# Shaping a nanobody against holo-[acyl-carrier-protein] synthase

The target is bacterial holo-[acyl-carrier-protein] synthase, which attaches a phosphopantetheine arm to acyl carrier protein. The site is mostly helical, with a short stretch of strand and a loop.

Target sequence: MSIRGIGTDILEINRFEQVYSRWGNKFINKIFNNIEVPNLSSKKKLIENLAGKFAAKEAISKAYGTGIGSSLSFKDITIKKDRLGKPWVSMNKNNKKEKVHISISHSSNHAIAFAILESLE

Starting nanobody: QVQLQQSGGGLVQAGGSLRLSCAASGRTSSSYVYGWFRQAPGKEREFVGGIFPLLDDITYADSVRGRFTISRDDAKATVYLQMNSLKPEDTAVYYCATTYADPYPGREEVYDIWGQGTQVTVSS

The predicted pose of the binder on its target:
Amino acid sequence: MSIRGIGTDILEINRFEQVYSRWGNKFINKIFNNIEVPNLSSKKKLIENLAGKFAAKEAISKAYGTGIGSSLSFKDITIKKDRLGKPWVSMNKNNKKEKVHISISHSSNHAIAFAILESLE
Amino acid sequence: QVQLQQSGGGLVQAGGSLRLSCAASGRTSSSYVYGWFRQAPGKEREFVGGIFPLLDDITYADSVRGRFTISRDDAKATVYLQMNSLKPEDTAVYYCATTYADPYPGREEVYDIWGQGTQVTVSS
């Protein structure tokens, strides 16, 4: 068992909201799988939720060392929550020899995510 | 880290054309936006145009609209600035820059990764 990579990402929630306001679902559908988009009555809460997940996907790509592109797409990563609300990661290209851990935090103005890529061998 | 490597540029007569290239390498993301900026001697750097590749969304400054075209080659992770109908006032050092997704690509202060710059000189 060893750590193969670490990634972090921070973004301004207001900046994310402006991108959402300009392009709406065109932007959201490029980044998120349908299961990741919660049905929330508050636009502010929706934006905070999605901004955190966006930061997490960027942090994961940094942990892999690839960035988001041809080898790892946003859609390959799904951010889910367990029954206690703890976020966890499902990868489309399932590799049972590795595990991705994440943590997500918010302030009023920022979302930050941290990712660890762990080798299980 | 994303790194930007610029190429193209040079000396051209008024009315001519040039194509600038901006090749991204390292930890790229399709969520990054790219901006083209230029700085003439003694003047402030100004926005020329930008592209959000994820959404295929392109914006131009009014001074270049209709004469300049931004395009991309995803396989090469490269953004291009095709400059046509060049005028002496287009003479400047041209920079490409990139940042996180941003709805207003002309906001110079949000760009934190910059190419090295390339000189374009348009003779009359």
């Amino acid at each position: 068992m060893s750590i193969r990579g670490i990634g972090t990402d921070i973004l301004e929630i207001n900046r994310f909201e402006q991108v959402y306001s300009r392009w709406g679902n065109k932007f959201i559908n490029k980044i998120f799988n349908n299961i990741e988009v919660p049905n929330l009555s508050s636009k502010k809460k929706l934006i905070e939720n999605l901004a955190g997940k966006f930061a997490a996907k960027e942090a994961i790509s940094k942990a892999y060392g690839t960035g988001i592109g041809s080898s790892l797409s946003f859609k390959d990563i799904t951010i889910k929550k367990d029954r206690l609300g703890k976020p966890w990661v499902s990868m489309n290209k399932n590799n049972k020899k590795e595990k991705v851990h994440i943590s997500i935090s918010h302030s009023s103005n920022h979302a930050i995510a941290f990712a660890i890529l762990e080798s299980l061998e | 880290q994303v790194q930007l490597q610029q190429s193209g540029g040079g000396l051209v007569q008024a009315g001519g054309s040039l194509r600038l290239s901006c090749a991204a390498s390292g930890r790229t993301s399709s969520s990054y936006v790219y901006g083209w900026f230029r700085q003439a001697p003694g003047k402030e750097r100004e926005f020329v145009g930008g592209i959000f590749p994820l959404l295929d969304d392109i914006t131009y400054a009014d001074s270049v609209r209709g004469r300049f075209t931004i395009s991309r080659d995803d396989a090469k992770a490269t953004v291009y600035l095709q400059m046509n109908s060049l005028k002496p006032e287009d003479t400047a050092v041209y920079y490409c820059a990139t940042t996180y997704a941003d709805p207003y690509p002309g906001r110079e202060e949000v760009y934190d990764i910059w190419g090295q710059g390339t000189q374009v000189t348009v003779s009359s």

All structures and outcomes here are model predictions, so experiments might show something different. Each round makes replacements in the template, the best binder so far. Residues are numbered sequentially along each chain, not by an antibody scheme.

## Round 1

Does Tyr104 to His make the nanobody bind better? No, it is predicted to bind worse.

This CDR3 position trades a faint touch on the target's Arg22 for one on Gln18. The cost may be indirect: binder Tyr100 loses its backbone hydrogen bond to target Arg15, and binder Pro103 stops resting against Arg22.

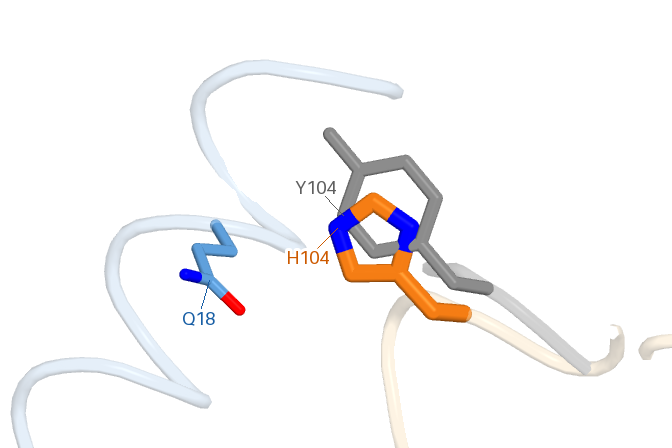
Tyr104 to His beside Gln18, with the old side chain gray, the new one orange and the target blue. Each close-up shows one of several predicted models, with close polar atoms joined by dashes; the text follows the consensus of the predictions, so the two can differ.

## Round 2

Do Tyr100 to Ile and Arg107 to His strengthen, weaken or preserve binding? They weaken it greatly, by this estimate.

Tyr100 hydrogen-bonds to the target's Asp9 and lies against Leu11, Phe54 and Glu58. The shorter isoleucine reaches only Arg15. Position 107 loses just a glancing contact with target Gln18, so the missing tyrosine is the likelier cause.

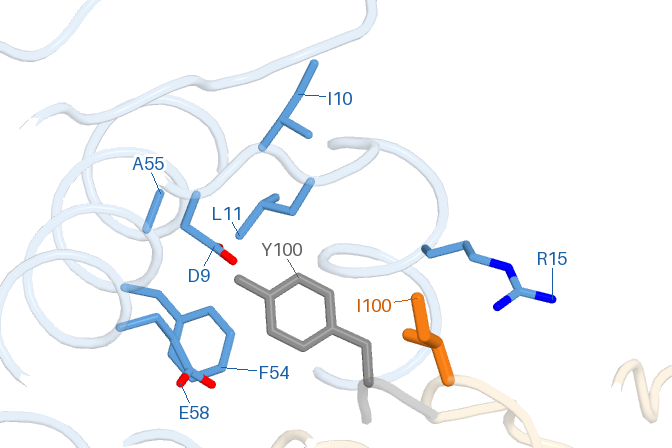
Tyr100 to Ile among target residues Asp9, Leu11, Arg15, Phe54 and Glu58.

## Round 3

Would Ser31 to Arg, Asp57 to Gln and Thr59 to Tyr make a stronger or weaker candidate? Far weaker, the prediction suggests.

The variant cannot be placed reliably. In the template, Ser31 hydrogen-bonds to target Glu58 beside Phe54 and Phe74, Asp57 pairs with target Arg22, and Thr59 has no lasting contact. Arginine may overcrowd the serine's space, though its effect is not isolated.

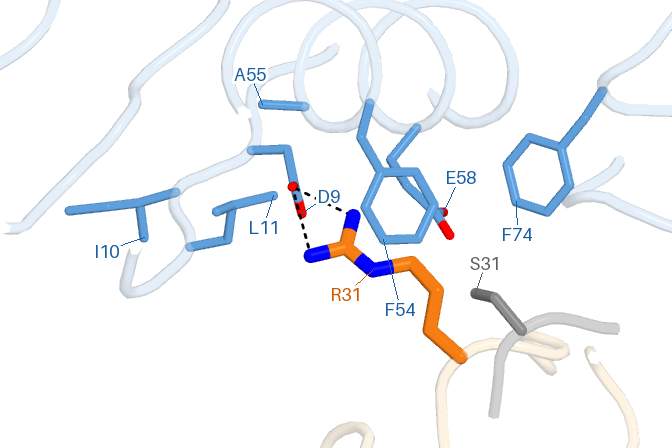
Ser31 to Arg near the target's Phe54, Glu58 and Phe74.

## Round 4

Say the binder gets Pro103 to Ala and Pro105 to Ile: gain, loss or no real change? A predicted gain, and both replacements enter the template.

Ala103 keeps proline's contact with target Gln18 and its backbone hydrogen bond to Arg22, while Ile105 makes no steady contact. Binder Leu55 newly meets target Lys30. Removing two prolines may let CDR3 settle better, but the contacts explain little.

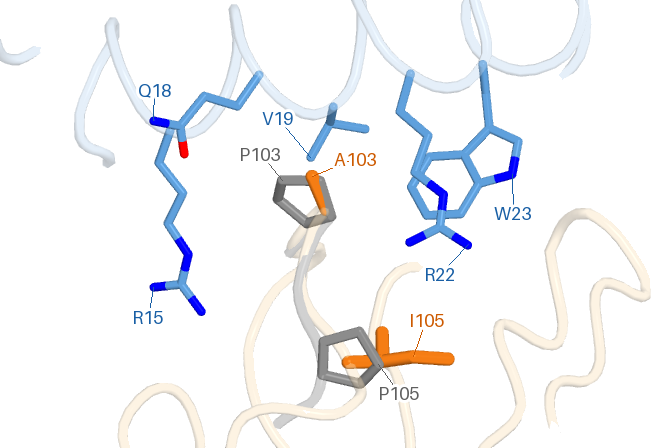
Pro103 to Ala and Pro105 to Ile near the target's Gln18, Val19 and Arg22.

## Round 5

Do Arg27 to Asp, Ser31 to Trp and Ala101 to Gln improve binding? No, modelled binding is much worse.

No dependable pose emerges. The template's Arg27 leans on target Lys62, and its Ala101 on target Val19. Bulk at binder position 31 is again a suspect, but any of the three could contribute.

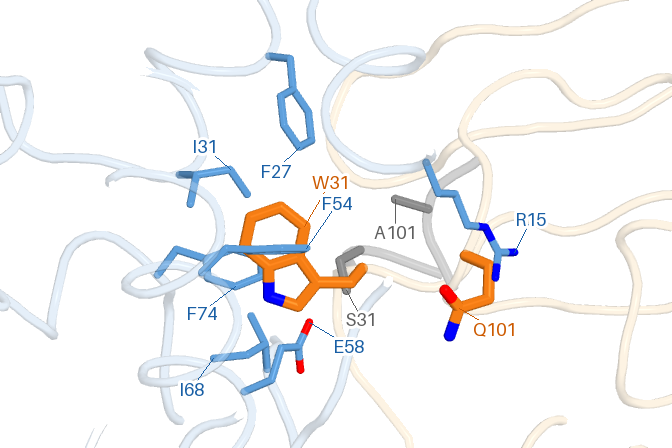
Ser31 to Trp and Ala101 to Gln, overlaid on the template's pose near target Arg15, Phe54, Glu58 and Phe74.

## Round 6

What is the best estimate for Leu55 to His with Tyr104 to Phe? Predicted binding weakens sharply.

The variant's placement is uncertain. Leu55, in CDR2, nestles among the target's Trp23, Lys26, Phe27 and Lys30, whose rings and hydrocarbon stems probably suit leucine better than polar histidine. Tyr104, which contacts target Gln18, may also matter.

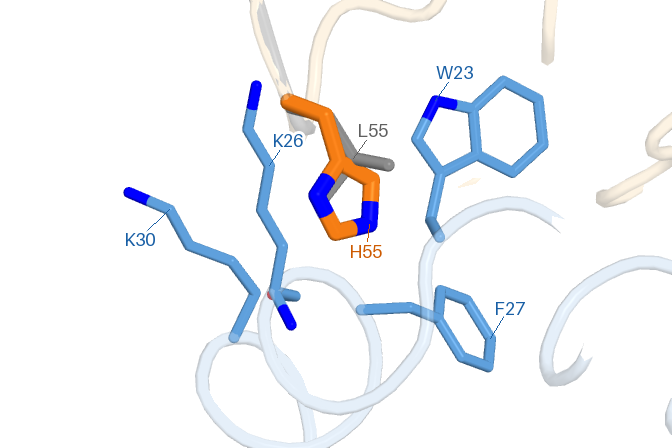
Leu55 to His, overlaid on the template's pose among target Trp23, Lys26, Phe27 and Lys30.

## Round 7

Would the Ala103 to Gly variant be a stronger or weaker candidate? Weaker, it seems from the model.

Glycine keeps the backbone hydrogen bond to target Arg22 but loses alanine's packing against Gln18 and Arg22. CDR1 also loses its backbone bonds to target Ile68, and new salt bridges elsewhere apparently do not compensate.

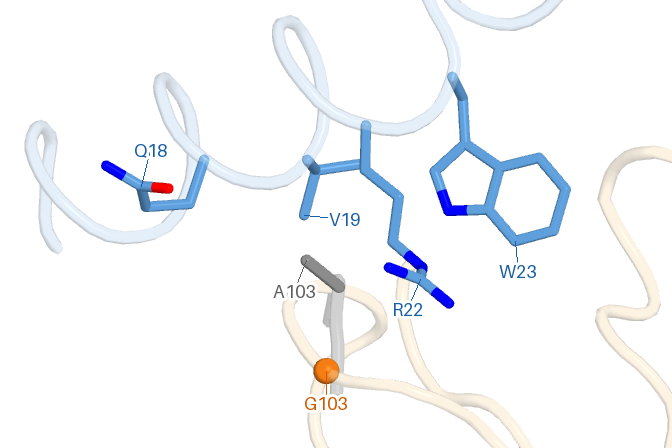
Ala103 to Gly beside the target's Gln18 and Arg22.

## Round 8

Suppose the replacements are Arg27 to Glu, Ser29 to Met and Tyr100 to Phe: gain, loss or neither? A large computed loss.

Without the hydroxyl, Phe100 has no hydrogen bond to target Asp9 and shifts toward Phe16 and Val19. Met29 loses serine's bond to target Glu58, and Glu27 only grazes target Lys62. CDR1's backbone bonds to target Ile68 also vanish, so the damage is probably shared.

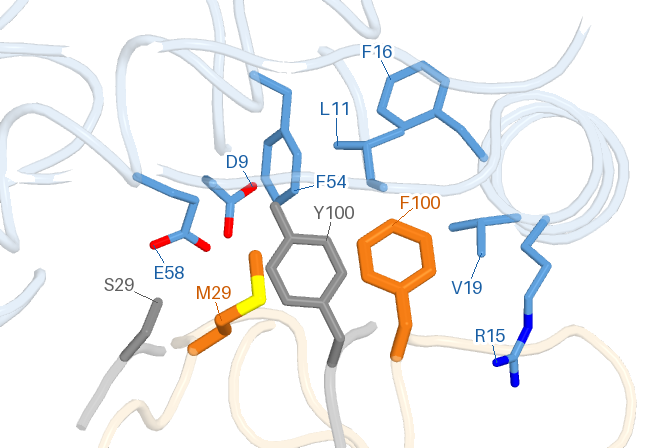
Tyr100 to Phe and Ser29 to Met near target Asp9, Phe16, Val19 and Glu58.

## Round 9

Does Leu55 to Phe make the nanobody bind better? No, it is expected to bind far worse.

Phenylalanine touches the same target residues but loses the backbone hydrogen bond to Lys26. Binder Phe52 and Leu54 lose contact with target Phe27 and Ile31, respectively. The larger ring probably dislodges CDR2, suggesting that shape matters here alongside hydrophobicity.

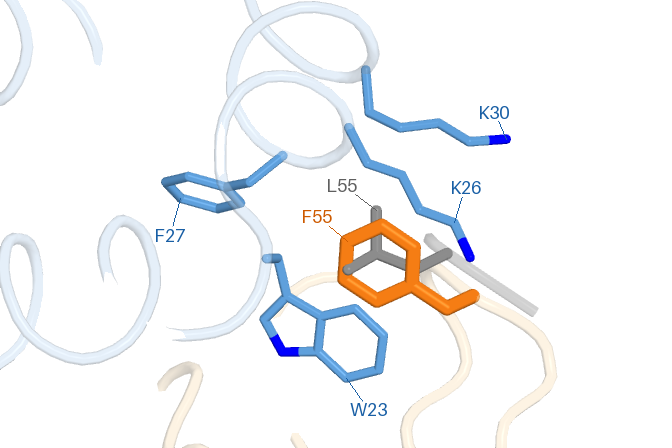
Leu55 to Phe among the target's Trp23, Lys26, Phe27 and Lys30.

## Round 10

Is binding strengthened, weakened or preserved by Ser29 to Arg with Phe52 to Glu? Greatly weakened, by this estimate.

The model finds no convincing pose. Ser29 normally bonds to target Glu58, and Phe52 lies against target Trp23 and Phe27. Crowding the first spot or burying a charge at the second could explain the result.

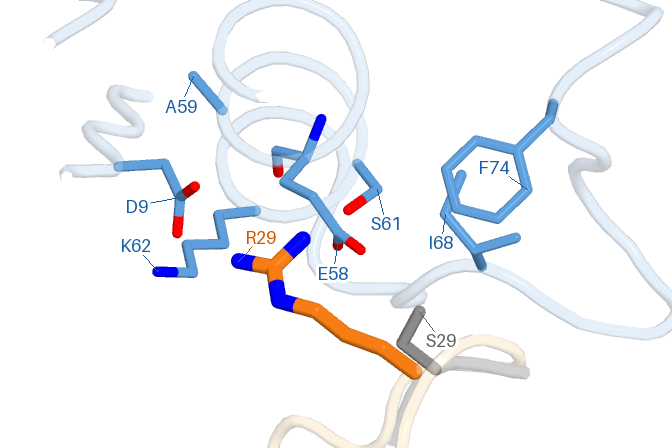
Ser29 to Arg, overlaid on the template's pose near target Glu58, Lys62 and Ile68.

## Round 11

Would Ser29 to Gly, Leu54 to Thr and Ala103 to Leu give a stronger or weaker binder? Much weaker, as modelled.

With no trustworthy pose, only the old contacts offer clues. Glycine lacks serine's hydroxyl for target Glu58, and threonine is a small, polar substitute against target Phe27, Ile31 and Phe74. Leu103 also adds bulk beside target Gln18 and Arg22.

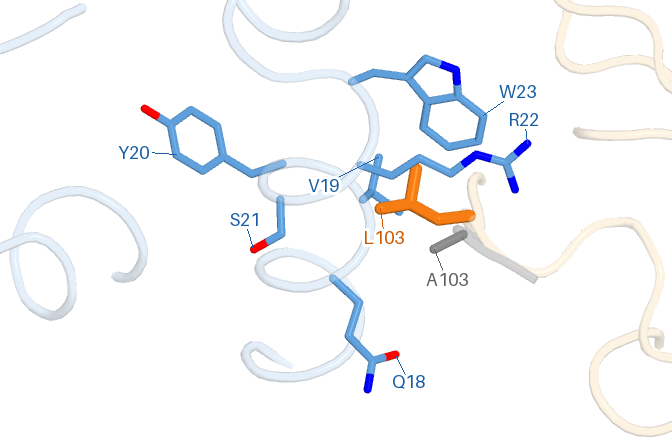
Ala103 to Leu, overlaid on the template's pose near target Gln18, Val19 and Arg22.

## Round 12

Say the binder takes Thr99 to Leu and Tyr104 to Ile: gain, loss or no real change? A large predicted loss.

Leu99 gives up threonine's hydrogen bond to target Arg15, and Ile104 leaves target Gln18. CDR1's backbone bonds to target Ile68 disappear too, hinting at a wider shift.

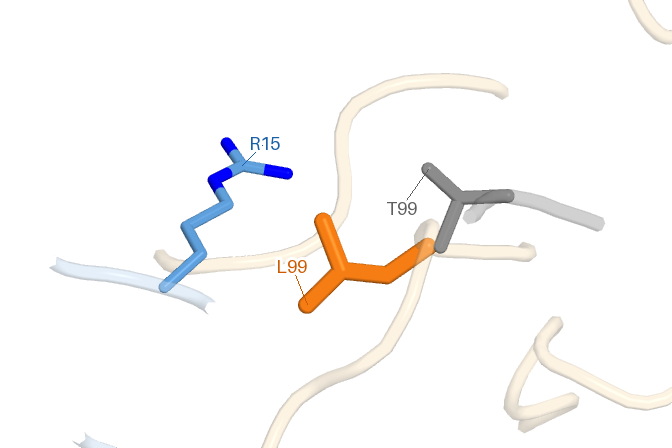
Thr99 to Leu beside the target's Arg15.

## Round 13

Does Ala101 to Leu improve binding? Yes, predicted binding goes up, and this becomes the template.

Alanine touches only the target's Val19, whereas leucine also reaches Phe16, Phe27 and Phe54. Filling this hydrophobic pocket apparently outweighs some lost CDR1 contacts. Binder Asp56 also gains a salt bridge to target Lys30.

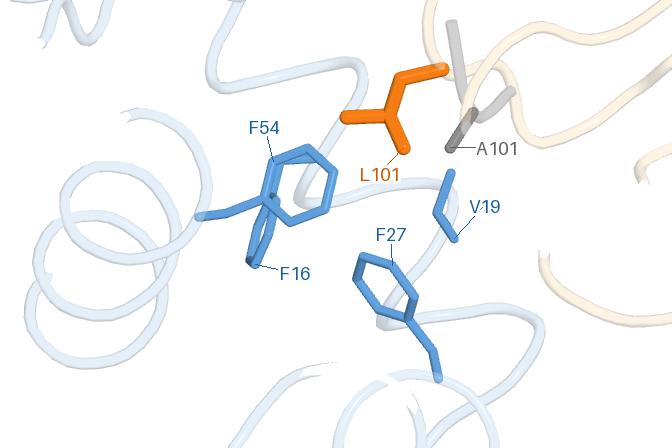
Ala101 to Leu among the target's Phe16, Val19, Phe27 and Phe54.

## Round 14

Do Ser30 to Ile, Tyr104 to His and Gly106 to Glu strengthen, weaken or preserve binding? They strengthen it, by this estimate, and all join the template.

Serine only brushes target Phe74, while Ile30 packs against it and Ile68, with a backbone hydrogen bond to the latter. His104 gives up tyrosine's packing on target Arg22 and, like Glu106, scarcely reaches the target. Ile30 offers the most plausible explanation, but it is not tested alone.

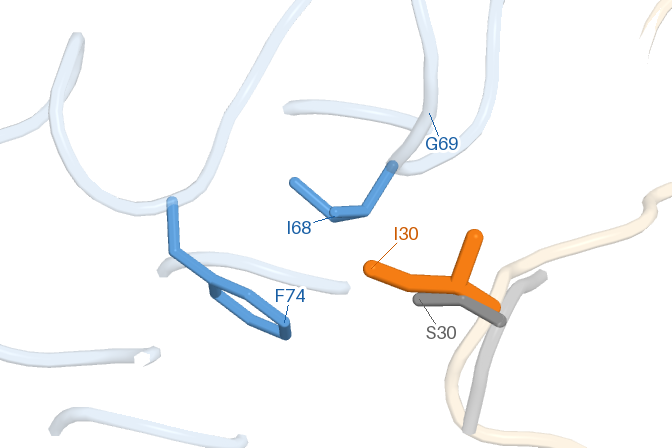
Ser30 to Ile beside the target's Ile68, Gly69 and Phe74.

## Round 15

Would Leu54 to Arg with Leu101 to Glu be a stronger or weaker candidate? Far weaker, the model suggests.

No reliable arrangement is found. Both leucines sit against hydrophobic target residues, including Phe27, where charged groups would probably shed water without finding a partner.

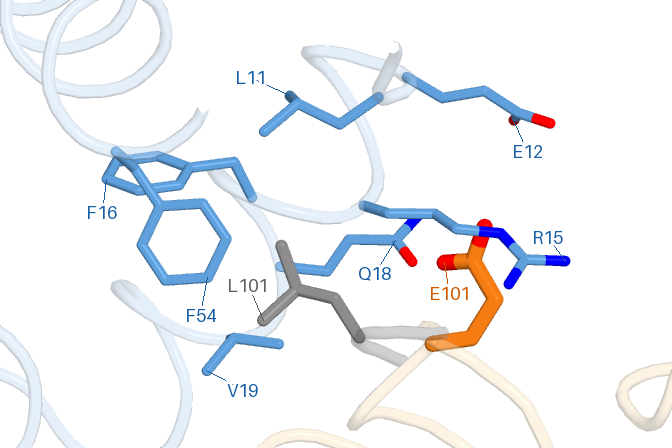
Leu101 to Glu, overlaid on the template's pose near target Phe16, Val19 and Phe54.

## Round 16

Suppose the replacement is Asp57 to Ala: gain, loss or neither? No real change is predicted, and the template stays.

Alanine loses the hydrogen bond to target Trp23 but still rests against it, so that bond appears dispensable.

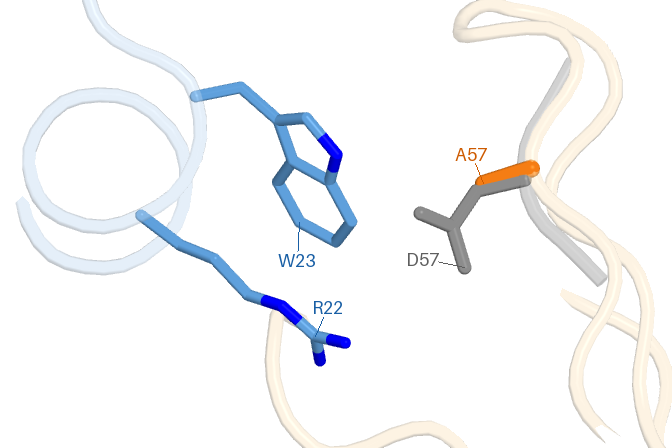
Asp57 to Ala beside the target's Arg22 and Trp23.

## Round 17

Do Leu55 to Asn, Tyr100 to Gln and Glu106 to Ile improve binding? No, computed binding falls steeply.

The new contacts cannot be assigned with confidence. Glu106 only skims target Arg22, so the likelier causes are losing leucine's fit near target Trp23 and tyrosine's reach to target Asp9 and Phe54.

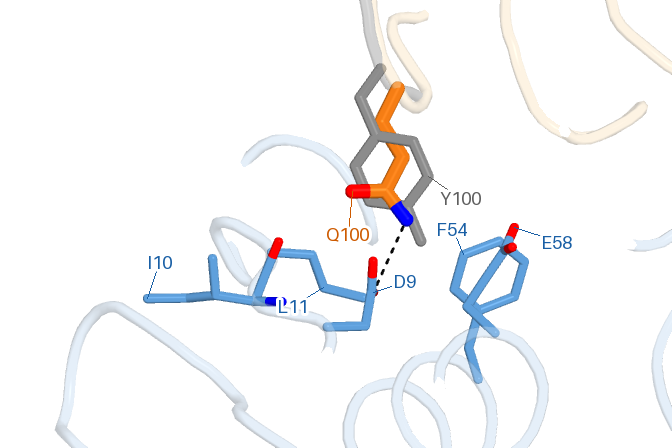
Tyr100 to Gln near the target's Asp9, Leu11, Phe54 and Glu58.

## Round 18

What is the best estimate for Thr99 to Val, Glu108 to Ala and Asp112 to Asn? Predicted binding is roughly preserved, and the template stays.

Positions 108 and 112 have no lasting target contact before or after. Val99 loses the hydrogen bond to target Arg15, so that loss alone probably does not explain round 12.

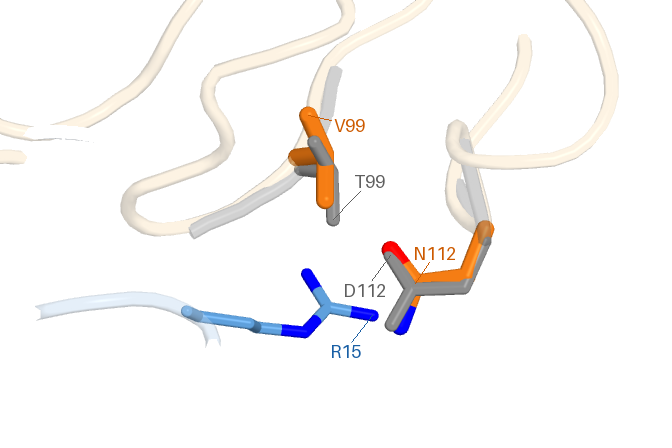
Thr99 to Val and Asp112 to Asn near the target's Arg15.

## What does this target want from a binder?

The best design comes from round 14 and is predicted to bind far better than the start, with a confidently modelled interface. It carries Ser30 to Ile, Ala101 to Leu, Pro103 to Ala, Tyr104 to His, Pro105 to Ile and Gly106 to Glu.

Final sequence: QVQLQQSGGGLVQAGGSLRLSCAASGRTSISYVYGWFRQAPGKEREFVGGIFPLLDDITYADSVRGRFTISRDDAKATVYLQMNSLKPEDTAVYYCATTYLDAHIEREEVYDIWGQGTQVTVSS

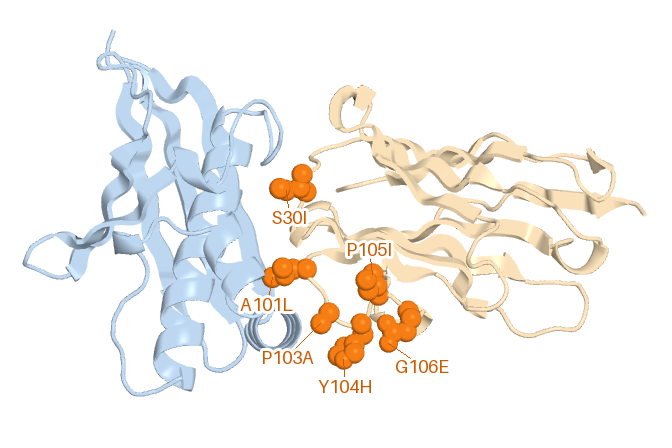
The final complex, with the target pale blue, the binder pale orange and the changed side chains as orange spheres.

The predictions favor well-fitted hydrophobic side chains on the target's aromatic surface: binder Leu101 among target Phe16, Phe27 and Phe54; binder Phe52, Leu54 and Leu55 around target Trp23 and Phe27; and probably binder Ile30 against target Ile68 and Phe74.

They also favor keeping binder Tyr100 bonded to target Asp9, small serines at binder positions 29 and 31 facing target Glu58, and alanine over glycine at binder position 103. The binder's Asp57, Glu108 and Asp112 appear more forgiving.

The replacements to avoid, though mostly judged from combined changes, are charged or polar groups at the hydrophobic positions, bulk at 29 or 31, a ring at 55, and removal of the tyrosine at 100.